Fitting an antibody to a helix-turn-helix protein

A protein surface made of helices and loops poses a mixed chemical problem. Its hydrocarbon side chains favor cover from water, while its charges and exposed backbone need partners if they are buried. Here the surface belongs to a Cro/C1-type helix-turn-helix DNA-binding protein from Actinocrispum wychmicini, possibly a single domain of it, and the binder is an antibody Fv. All structures are models, and all effects on binding are predicted by scoring their interfaces rather than measured.

Target sequence: MLLLCHAVRMEMRDLQARIAENIKVLLAITGIRTQAALARGLGWEAAKITRLLQGKQEWTLSDIVTVGEAFRLDDPFLLTRPVTEVVGAIAPVATVNRQVTEADTRQ

Starting antibody: VH: QVQLQQSGAELVKPGASVKLSCKASGYTFTGYFMYWVKQRPGQGLEWIGEIDPDAGSTNFNEKFKSKATLTVDKSSSTAYMQLSSLTSEDSAVYYCTRMDYRGYWGQGTLVTVSA VL: DIQMTQSPASLSVSVGETVTITCRASENLGAYLAWYQQKQGKSPQLLVYAASNLADGVPSRFSGSGSGTQYSLKINSLQSEDFGSYYCQHFKDLSVTFGGGTKLEIK

Predicted starting complex, target first:
């Protein structure tokens, strides 16, 4: 177990940057792209999203859960993991539950 | 159903301008960037630029900065690209696309610049 | 600017053969790479996103691989409908570049 824990040696700074980068990748590959659209979906001010993605504000646990739910991640803490795990979790091979990025137009 | 419906073919003279449209339906238009791509006959794909339809902000391939202008009309869910000072080098098919993992592309608009 | 070099420029192959197309970037792309297929007279169609994830509806004979600066698209057991042009594409650092393309022709 401890020999496989080398991933937990990340500094808080590096973890915060990884969360931001993973969300940027998700925005890019889902086509959402706009911070404003993500903020509207989250019920957040656009300035909050901007500060978080720029690293000027730290992601809280509540922030991570809220964003993870917006991308329909079964485990929102995948946002702290390597990008390949995050992208794999939203891939079409998973389920019909990938409607978060499509469903905003189907109602 | 997500659709990107582009305007019809254009036949224009050198030195003129043309404005191409891309009407989006089936999704929240302001939630996704719109990208424009050029393809000359028998040639590859070139990225022209992108627009955030919510903020109106743009980002361009340096090659096209002085050639293309990107705008949107939120009320009609339509993206526009204006090409100015047309030359034969601008004869191409132009695509709009969300360029996302679902792969939504317009059908393309042929622009022919003929002296 | 990130340069993209795609090879080969063209291939003449028979149905049933296996093909590999490569794309090299001037810097690390991570997950910011996609592959497209374009049949004559049609819009490009997404095959692979985030380097190795198959787009919805793409047959399993297609696969993407690679990381860093070198990426490959492999097509096992070519079918007659696979002939056309193939493009790699990056969208790292708020820029987008397509590779030069590979034209795949029936021998």
């Amino acid at each position: 177990m401890l020999l496989l824990c080398h991933a937990v040696r990340m500094e808080m700074r590096d973890l915060q940057a990884r969360i931001a980068e993973n969300i940027k990748v998700l925005l890019a590959i889902t086509g959402i792209r706009t911070q404003a659209a993500l903020a509207r979906g989250l019920g957040w001010e656009a300035a909050k999203i901007t500060r978080l993605l720029q690293g000027k504000q730290e992601w809280t646990l509540s922030d991570i859960v809220t964003v993870g739910e917006a991308f329909r991640l079964d485990d929102p803490f995948l946002l702290t993991r390597p990008v390949t795990e995050v992208v794999g979790a939203i891939a079409p091979v998973a389920t019909v539950n990938r409607q978060v990025t499509e469903a905003d137009t189907r109602q | 159903q997500v659709q990107l419906q582009q305007s019809g073919a254009e036949l224009v003279k050198p030195g003129a301008s043309v404005k191409l449209s891309c009407k989006a339906s089936g999704y929240t238009f302001t939630g996704y960037f719109m990208y424009w791509v050029k393809q000359r006959p028998g040639q590859g794909l070139e990225w022209i630029g992108e627009i955030d339809p919510d903020a109106g902000s743009t980002n361009f391939n340096e090659k096209f900065k002085s050639k293309a202008t990107l705008t949107v009309d939120k009320s009609s869910s339509t993206a526009y690209m204006q090409l100015s000072s047309l030359t034969s080098e601008d004869s191409a098919v132009y695509y709009c696309t969300r360029m996302d993992y679902r792969g939504y592309w317009g059908q393309g608009t042929l622009v022919t610049v003929s002296a | 600017d990130i340069q993209m070099t795609q090879s080969p420029a063209s291939l003449s192959v028979s149905v049933g053969e296996t093909v590999t197309i490569t794309c090299r970037a001037s810097e690390n792309l991570g997950a910011y790479l996609a592959w497209y297929q374009q049949k004559q007279g049609k819009s490009p169609q997404l095959l692979v996103y985030a380097a190795s994830n198959l787009a919805d509806g793409v047959p399993s004979r297609f696969s993407g691989s690679g990381s860093g600066t070198q990426y490959s698209l492999k097509i096992n057991s070519l079918q007659s409908e696979d002939f056309g042009s193939y493009y790699c594409q990056h969208f790292k650092d708020l820029s987008v570049t397509f590779g030069g393309g590979t034209k795949l022709e029936i021998k």

Residues are numbered sequentially along each chain, not by an antibody convention. Antibody residues are marked heavy or light. Each trial is compared with the best design so far, initially the starting antibody, for which no binding position is reliably predicted.

1. What follows from heavy E50D in CDR-H2 together with light Y32E in CDR-L1, when neither original residue has a dependable contact? The design ranks lower, and both replacements are dropped. One shortens an acid and the other exchanges an aromatic ring for a charge, but the pose remains too uncertain to show which matters.

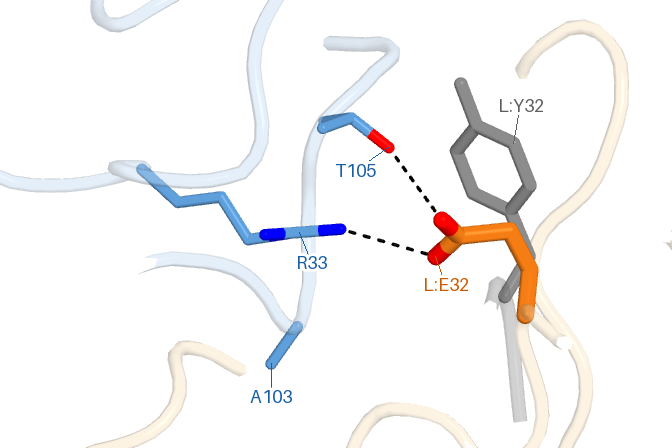
Light Y32E near target R33, A103 and T105, with the old binder laid onto the new pose; in all close-ups the old side chain is gray, the new one orange and target residues blue. Each close-up shows one of several predicted models, with close polar atoms joined by dashes; the text goes by what most predictions agree on, which may be fewer bonds.

2. How does heavy D100T fare, replacing a CDR-H3 aspartate whose partners are unknown? It ranks lower. Threonine removes a negative charge and adds a branch beside the backbone, but no reliable interface emerges to explain the result.

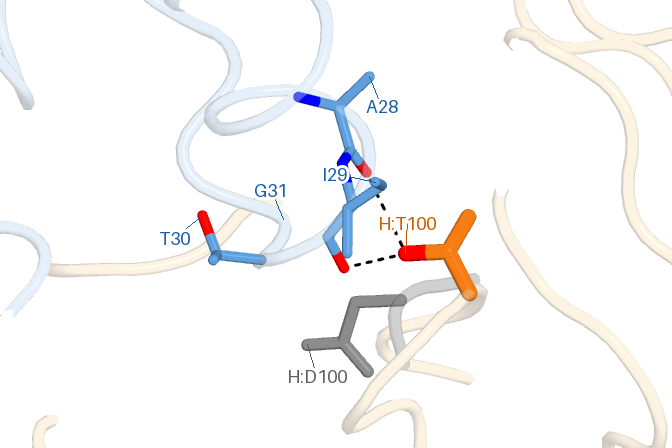
Heavy D100T with target A28, I29, T30 and G31.

3. What does light Y32F do, removing only the hydroxyl from this still unplaced CDR-L1 tyrosine? The ranking falls. The pose is again uncertain, although the small size of the change suggests that the hydroxyl itself is useful.

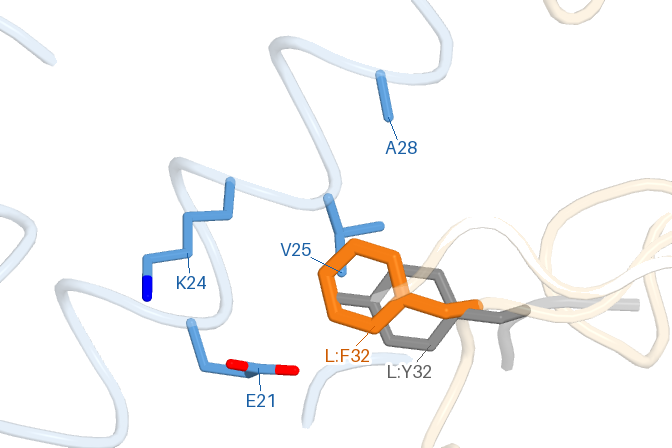
Light Y32F with target E21, K24, V25 and A28.

4. How does the design respond to heavy Y101P, at another CDR-H3 position without established contacts? It ranks lower, so the starting antibody remains the best design so far. Proline removes the aromatic ring and the backbone NH while constraining the loop. Any of these could matter, and the unsettled model cannot separate them.

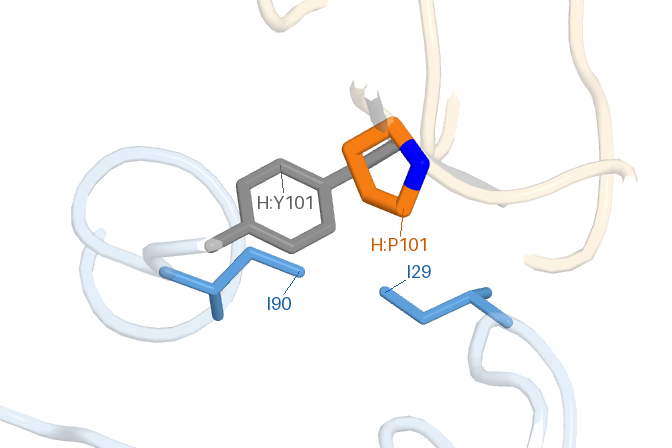
Heavy Y101P near target I29 and I90, with the old binder laid onto the new pose.

5. What comes of light N53F, which puts a ring in place of a CDR-L2 asparagine with no known partner? The design ranks higher and is carried forward. The phenylalanine lies against target T84, V87 and G88 in a model that now has a credible pose. Glycine leaves an open spot on this helix, and a flat nonpolar ring probably covers it and the neighboring valine better than a small amide can.

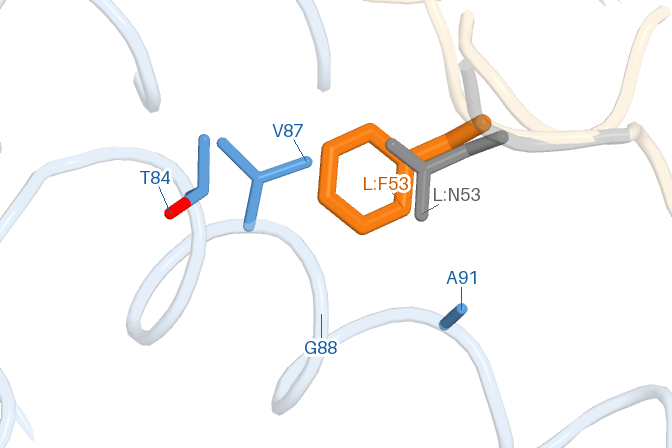
Light N53F with target T84, V87, G88 and A91.

6. What is the effect of heavy G26R, at a CDR-H1 glycine that makes no persistent contact? The ranking is essentially unchanged, and the glycine stays. Arginine finds no lasting partner either, so the position seems to lie outside the interface.

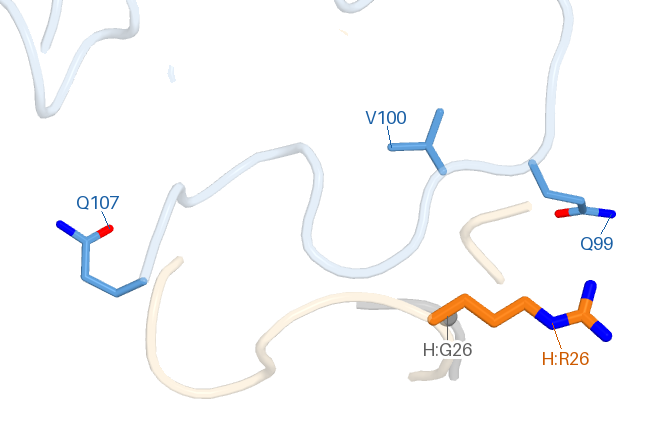
Heavy G26R with target Q99, V100 and Q107.

7. What happens with heavy F33A in CDR-H1 and light V96I in CDR-L3? The phenylalanine rests on target R33 and T34 and forms a backbone-to-backbone hydrogen bond with target G31, while the valine grazes target R33. The pair ranks about level and is not kept. Alanine only brushes target G31 and isoleucine has no steady contact, but heavy Y101 now packs against target I29. That gain may offset the losses.

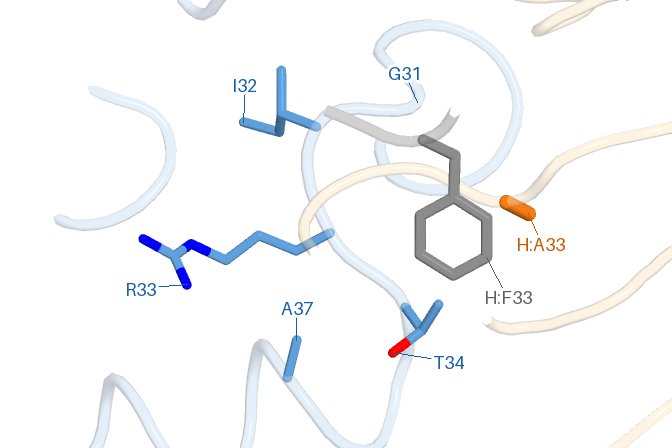
Heavy F33A with target G31, I32, R33, T34 and A37.

8. How does light L94Y compare, given that this CDR-L3 leucine packs against target R33 and hydrogen-bonds to it through its backbone? The ranking hardly moves, and leucine is retained. Tyrosine only skims target R33 and Q35, and heavy F33 loses its backbone bond to target G31. The contacts do not explain why these losses cost so little.

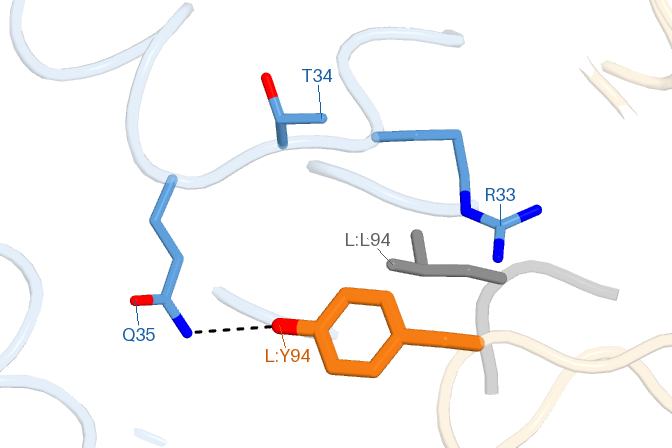
Light L94Y with target R33, T34 and Q35.

9. What results from heavy G26D, light D56N in CDR-L2 and light L94I? Of the original residues, only the leucine holds the target, at R33. The design ranks about the same and is set aside. The pose shifts, isoleucine just reaches target R33, and the other two positions remain out of steady contact. A close leucine fit seems dispensable in this setting.

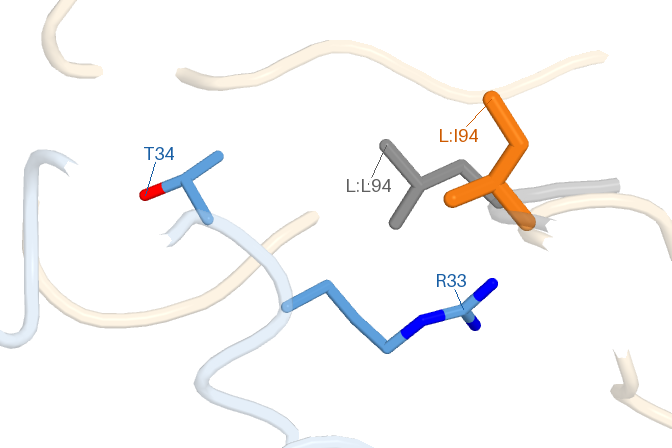
Light L94I with target R33 and T34.

10. What do heavy D52L, light A31L and light D56Y do together? Heavy D52 in CDR-H2 forms a salt bridge with target R40, light A31 in CDR-L1 sits against target V25, and light D56 has no regular partner. The design ranks far lower and no longer has a reliable pose. Leucine cannot balance arginine's charge, which makes the lost bridge a plausible cause, though either added bulky residue on the light chain could also interfere.

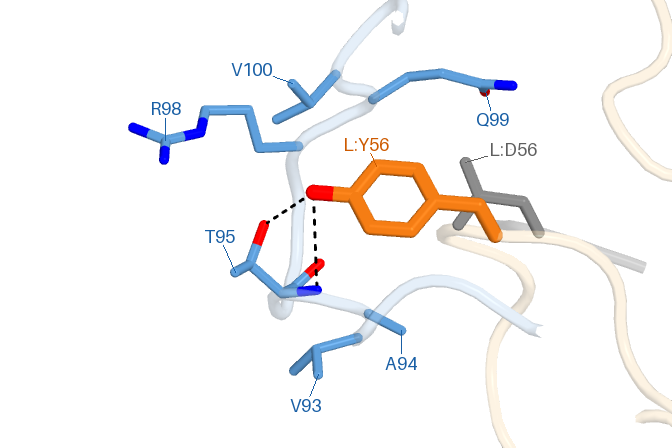
Light D56Y with target V93, A94, T95, R98, Q99 and V100.

11. Where does heavy Y32T rank, replacing a CDR-H1 tyrosine that only grazes target T30 and G31? It ranks higher and becomes the best design so far. Threonine packs against target G31, while heavy F33 gains contact with target I32 and heavy Y101 with target P92. The smaller side chain probably lets the antibody settle closer to the target's loops.

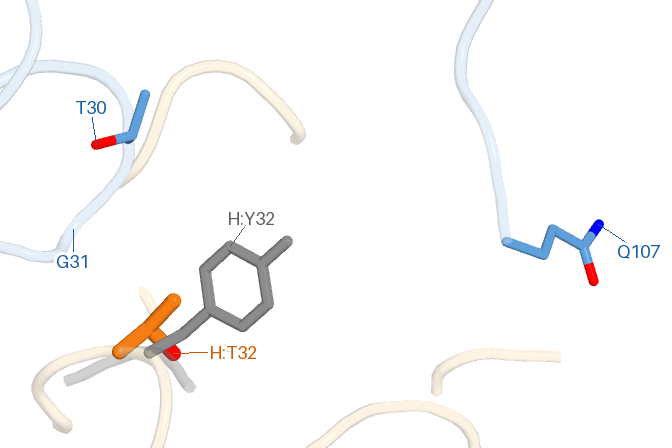
Heavy Y32T with target T30, G31 and Q107.

12. What follows from heavy G31K in CDR-H1 and heavy M99N in CDR-H3? The glycine lightly touches target G31 and I32, and the methionine has no consistent contact. The pair ranks higher, and both replacements are kept. Lysine makes the same faint contacts, asparagine brushes target A28, and the pose shifts, with light L94 now packing against target T34. Better overall seating may be responsible, but neither replacement can be credited alone.

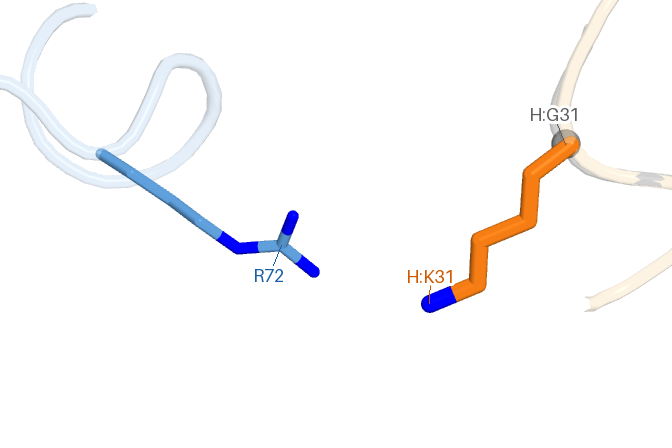
Heavy G31K with target R72.

13. What happens when heavy K31D reverses the charge of that lysine at the edge of target G31 and I32? The ranking drops, and lysine stays. Aspartate skims the same residues in a shifted pose. Negative charge may be less suitable here, but no specific contact accounts for the difference.

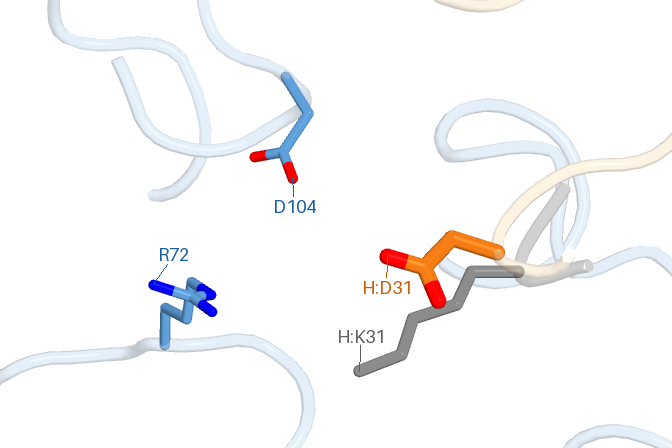
Heavy K31D with target R72 and D104.

14. How do heavy E50R, heavy A55L and light D56A fare? In CDR-H2, heavy E50 forms a salt bridge with target R33 and heavy A55 brushes target R40, while light D56 grazes target A94. The design ranks far lower. The pose shifts, both new heavy-chain residues lack steady contacts, and the new alanine just reaches target T95. Heavy D52 loses its bridge to target R40, and heavy F33 loses its hold on target G31 and I32, although heavy Y101 gains target I29. Repulsion between the new arginine and target R33 is a likely contributor, but it is not tested alone.

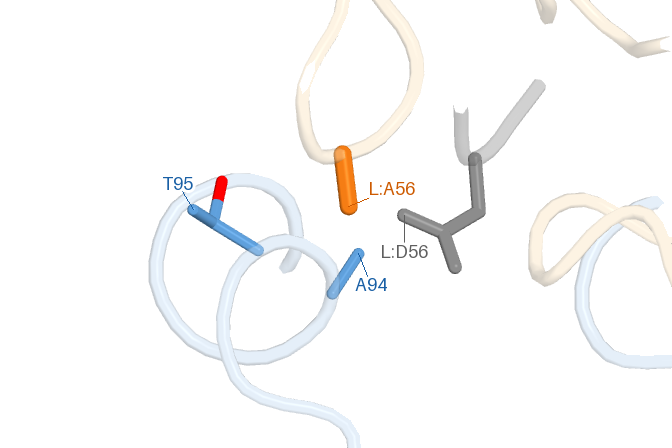
Light D56A with target A94 and T95.

15. What is the effect of exchanging two rings through heavy F33S and light F53I? The first covers target I32, R33 and T34 and bonds through its backbone to target G31; the second covers target T84, V87 and G88. The result ranks far lower. Serine keeps the backbone bond and adds another hydrogen bond to target G31, but loses the packing, and isoleucine scarcely reaches target V87. Since trial 7 tolerates losing the heavy-chain ring, the light-chain ring may matter more, although the backgrounds differ.

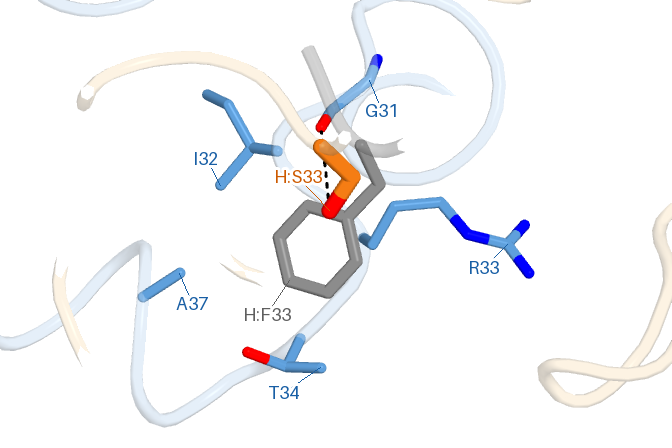
Heavy F33S with target G31, I32, R33, T34 and A37.

16. What comes of heavy Y101F with light S95T and light V96I in CDR-L3? The tyrosine hydrogen-bonds to the backbones of target I29 and I90 and packs against target I90 and A91. The serine has no steady contact, and the valine grazes target R33. This combination ranks lower and is dropped. Phenylalanine packs against target I29 without those bonds, and both new light-chain residues brush target R33. Light L94 regains its backbone bond to target R33, but light A50 loses target V87. The losses may outweigh the gains, with no single replacement clearly responsible.

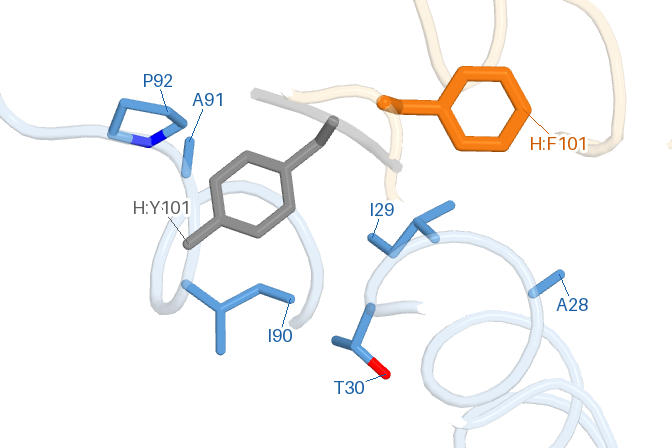
Heavy Y101F with target A28, I29, T30, I90, A91 and P92.

17. What if heavy Y101F and light V96I, starting from those same contacts, are instead joined by light A31V, where alanine rests on target V25? The design ranks higher, and all three replacements are kept. Valine spans target V25 and V83, phenylalanine again packs against target I29, and isoleucine skims target R33. Heavy N99 gains a backbone bond with target G31 and packing against target R33, and heavy R102 meets target P92. The contrast with trial 16 points to valine filling a nonpolar gap, though leaving light S95 intact may also help.

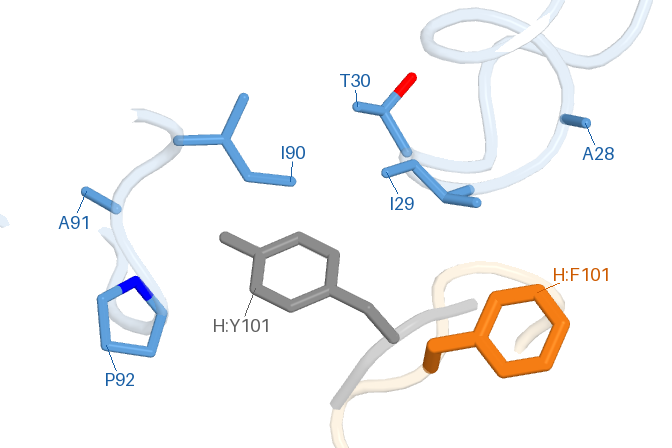
Heavy Y101F with target A28, I29, T30, I90, A91 and P92.

18. How do heavy N99A, light F53Y and light L94V compare? The asparagine engages target G31 and R33, the phenylalanine covers target T84, V87 and G88, and the leucine lies against target R33 and T34. The design ranks far lower. In a shifted pose, alanine keeps target R33 but loses the backbone bond, and valine has no lasting contact. Tyrosine hydrogen-bonds to the backbone of target T84 and packs against target V87, G88 and A91, with light Y49 also reaching target A91. These gains apparently cannot repay the weakened hold on the target's G31 to T34 loop, though the replacements are not separated.

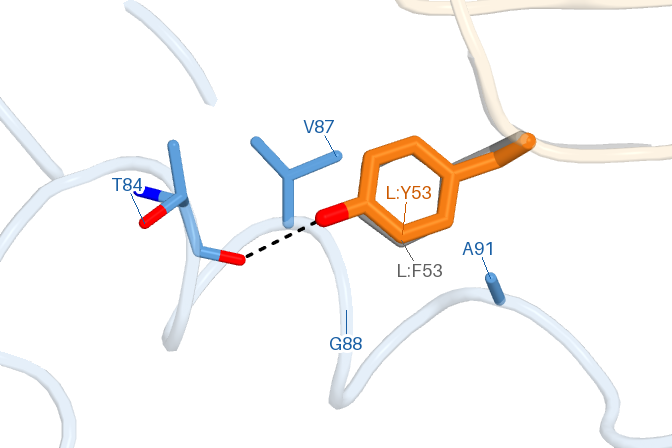
Light F53Y near target T84, V87, G88 and A91, with the old binder laid onto the new pose.

The best design overall comes from trial 17. It ranks far higher than the start and has a confidently predicted interface. It carries heavy G31K, Y32T, M99N and Y101F, and light A31V, N53F and V96I.

Final antibody: VH: QVQLQQSGAELVKPGASVKLSCKASGYTFTKTFMYWVKQRPGQGLEWIGEIDPDAGSTNFNEKFKSKATLTVDKSSSTAYMQLSSLTSEDSAVYYCTRNDFRGYWGQGTLVTVSA VL: DIQMTQSPASLSVSVGETVTITCRASENLGVYLAWYQQKQGKSPQLLVYAASFLADGVPSRFSGSGSGTQYSLKINSLQSEDFGSYYCQHFKDLSITFGGGTKLEIK

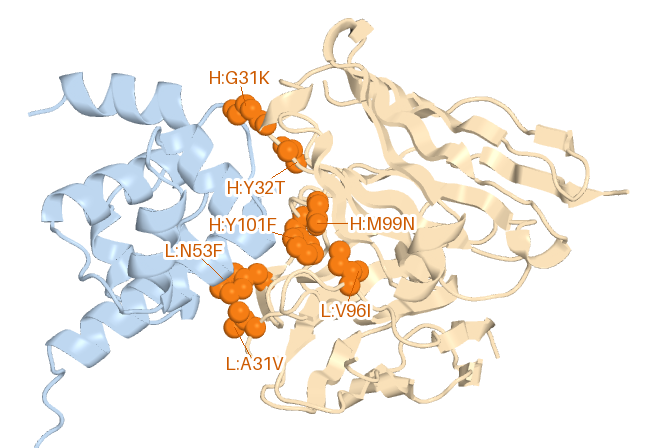
The whole final complex, with the target pale blue, the binder pale orange and side chains that differ from the start as orange spheres.

On the target's helices, the predictions favor nonpolar cover. The clearest case is phenylalanine at light 53 over target T84, V87 and G88, with light A50 alongside. Valine at light 31 fits target V25 and V83, light F91 covers target A28 and I29, and heavy F101 also meets target I29. Tyrosine suits light 32, where it packs against target V25 and A28 and hydrogen-bonds to target E21, a plausible reason for the result of trial 3.

Around the target's G31 to T34 loop, the predictions favor a close approach, with a small threonine at heavy 32, backbone bonds from heavy F33 and N99 to target G31, and packing from heavy F33 and light L94. Heavy D100 and R102 add contacts with target T30 and P92. The target's arginines are matched by acids: heavy E50 for target R33, and heavy D52 and D54 for target R40.

The models argue against removing or reversing those acids and against giving up both rings at heavy 33 and light 53, although this evidence comes from combined replacements. They also disfavor threonine at heavy 100, proline at heavy 101 and aspartate at heavy 31, and show no benefit from adding charge at heavy 26, away from steady contact.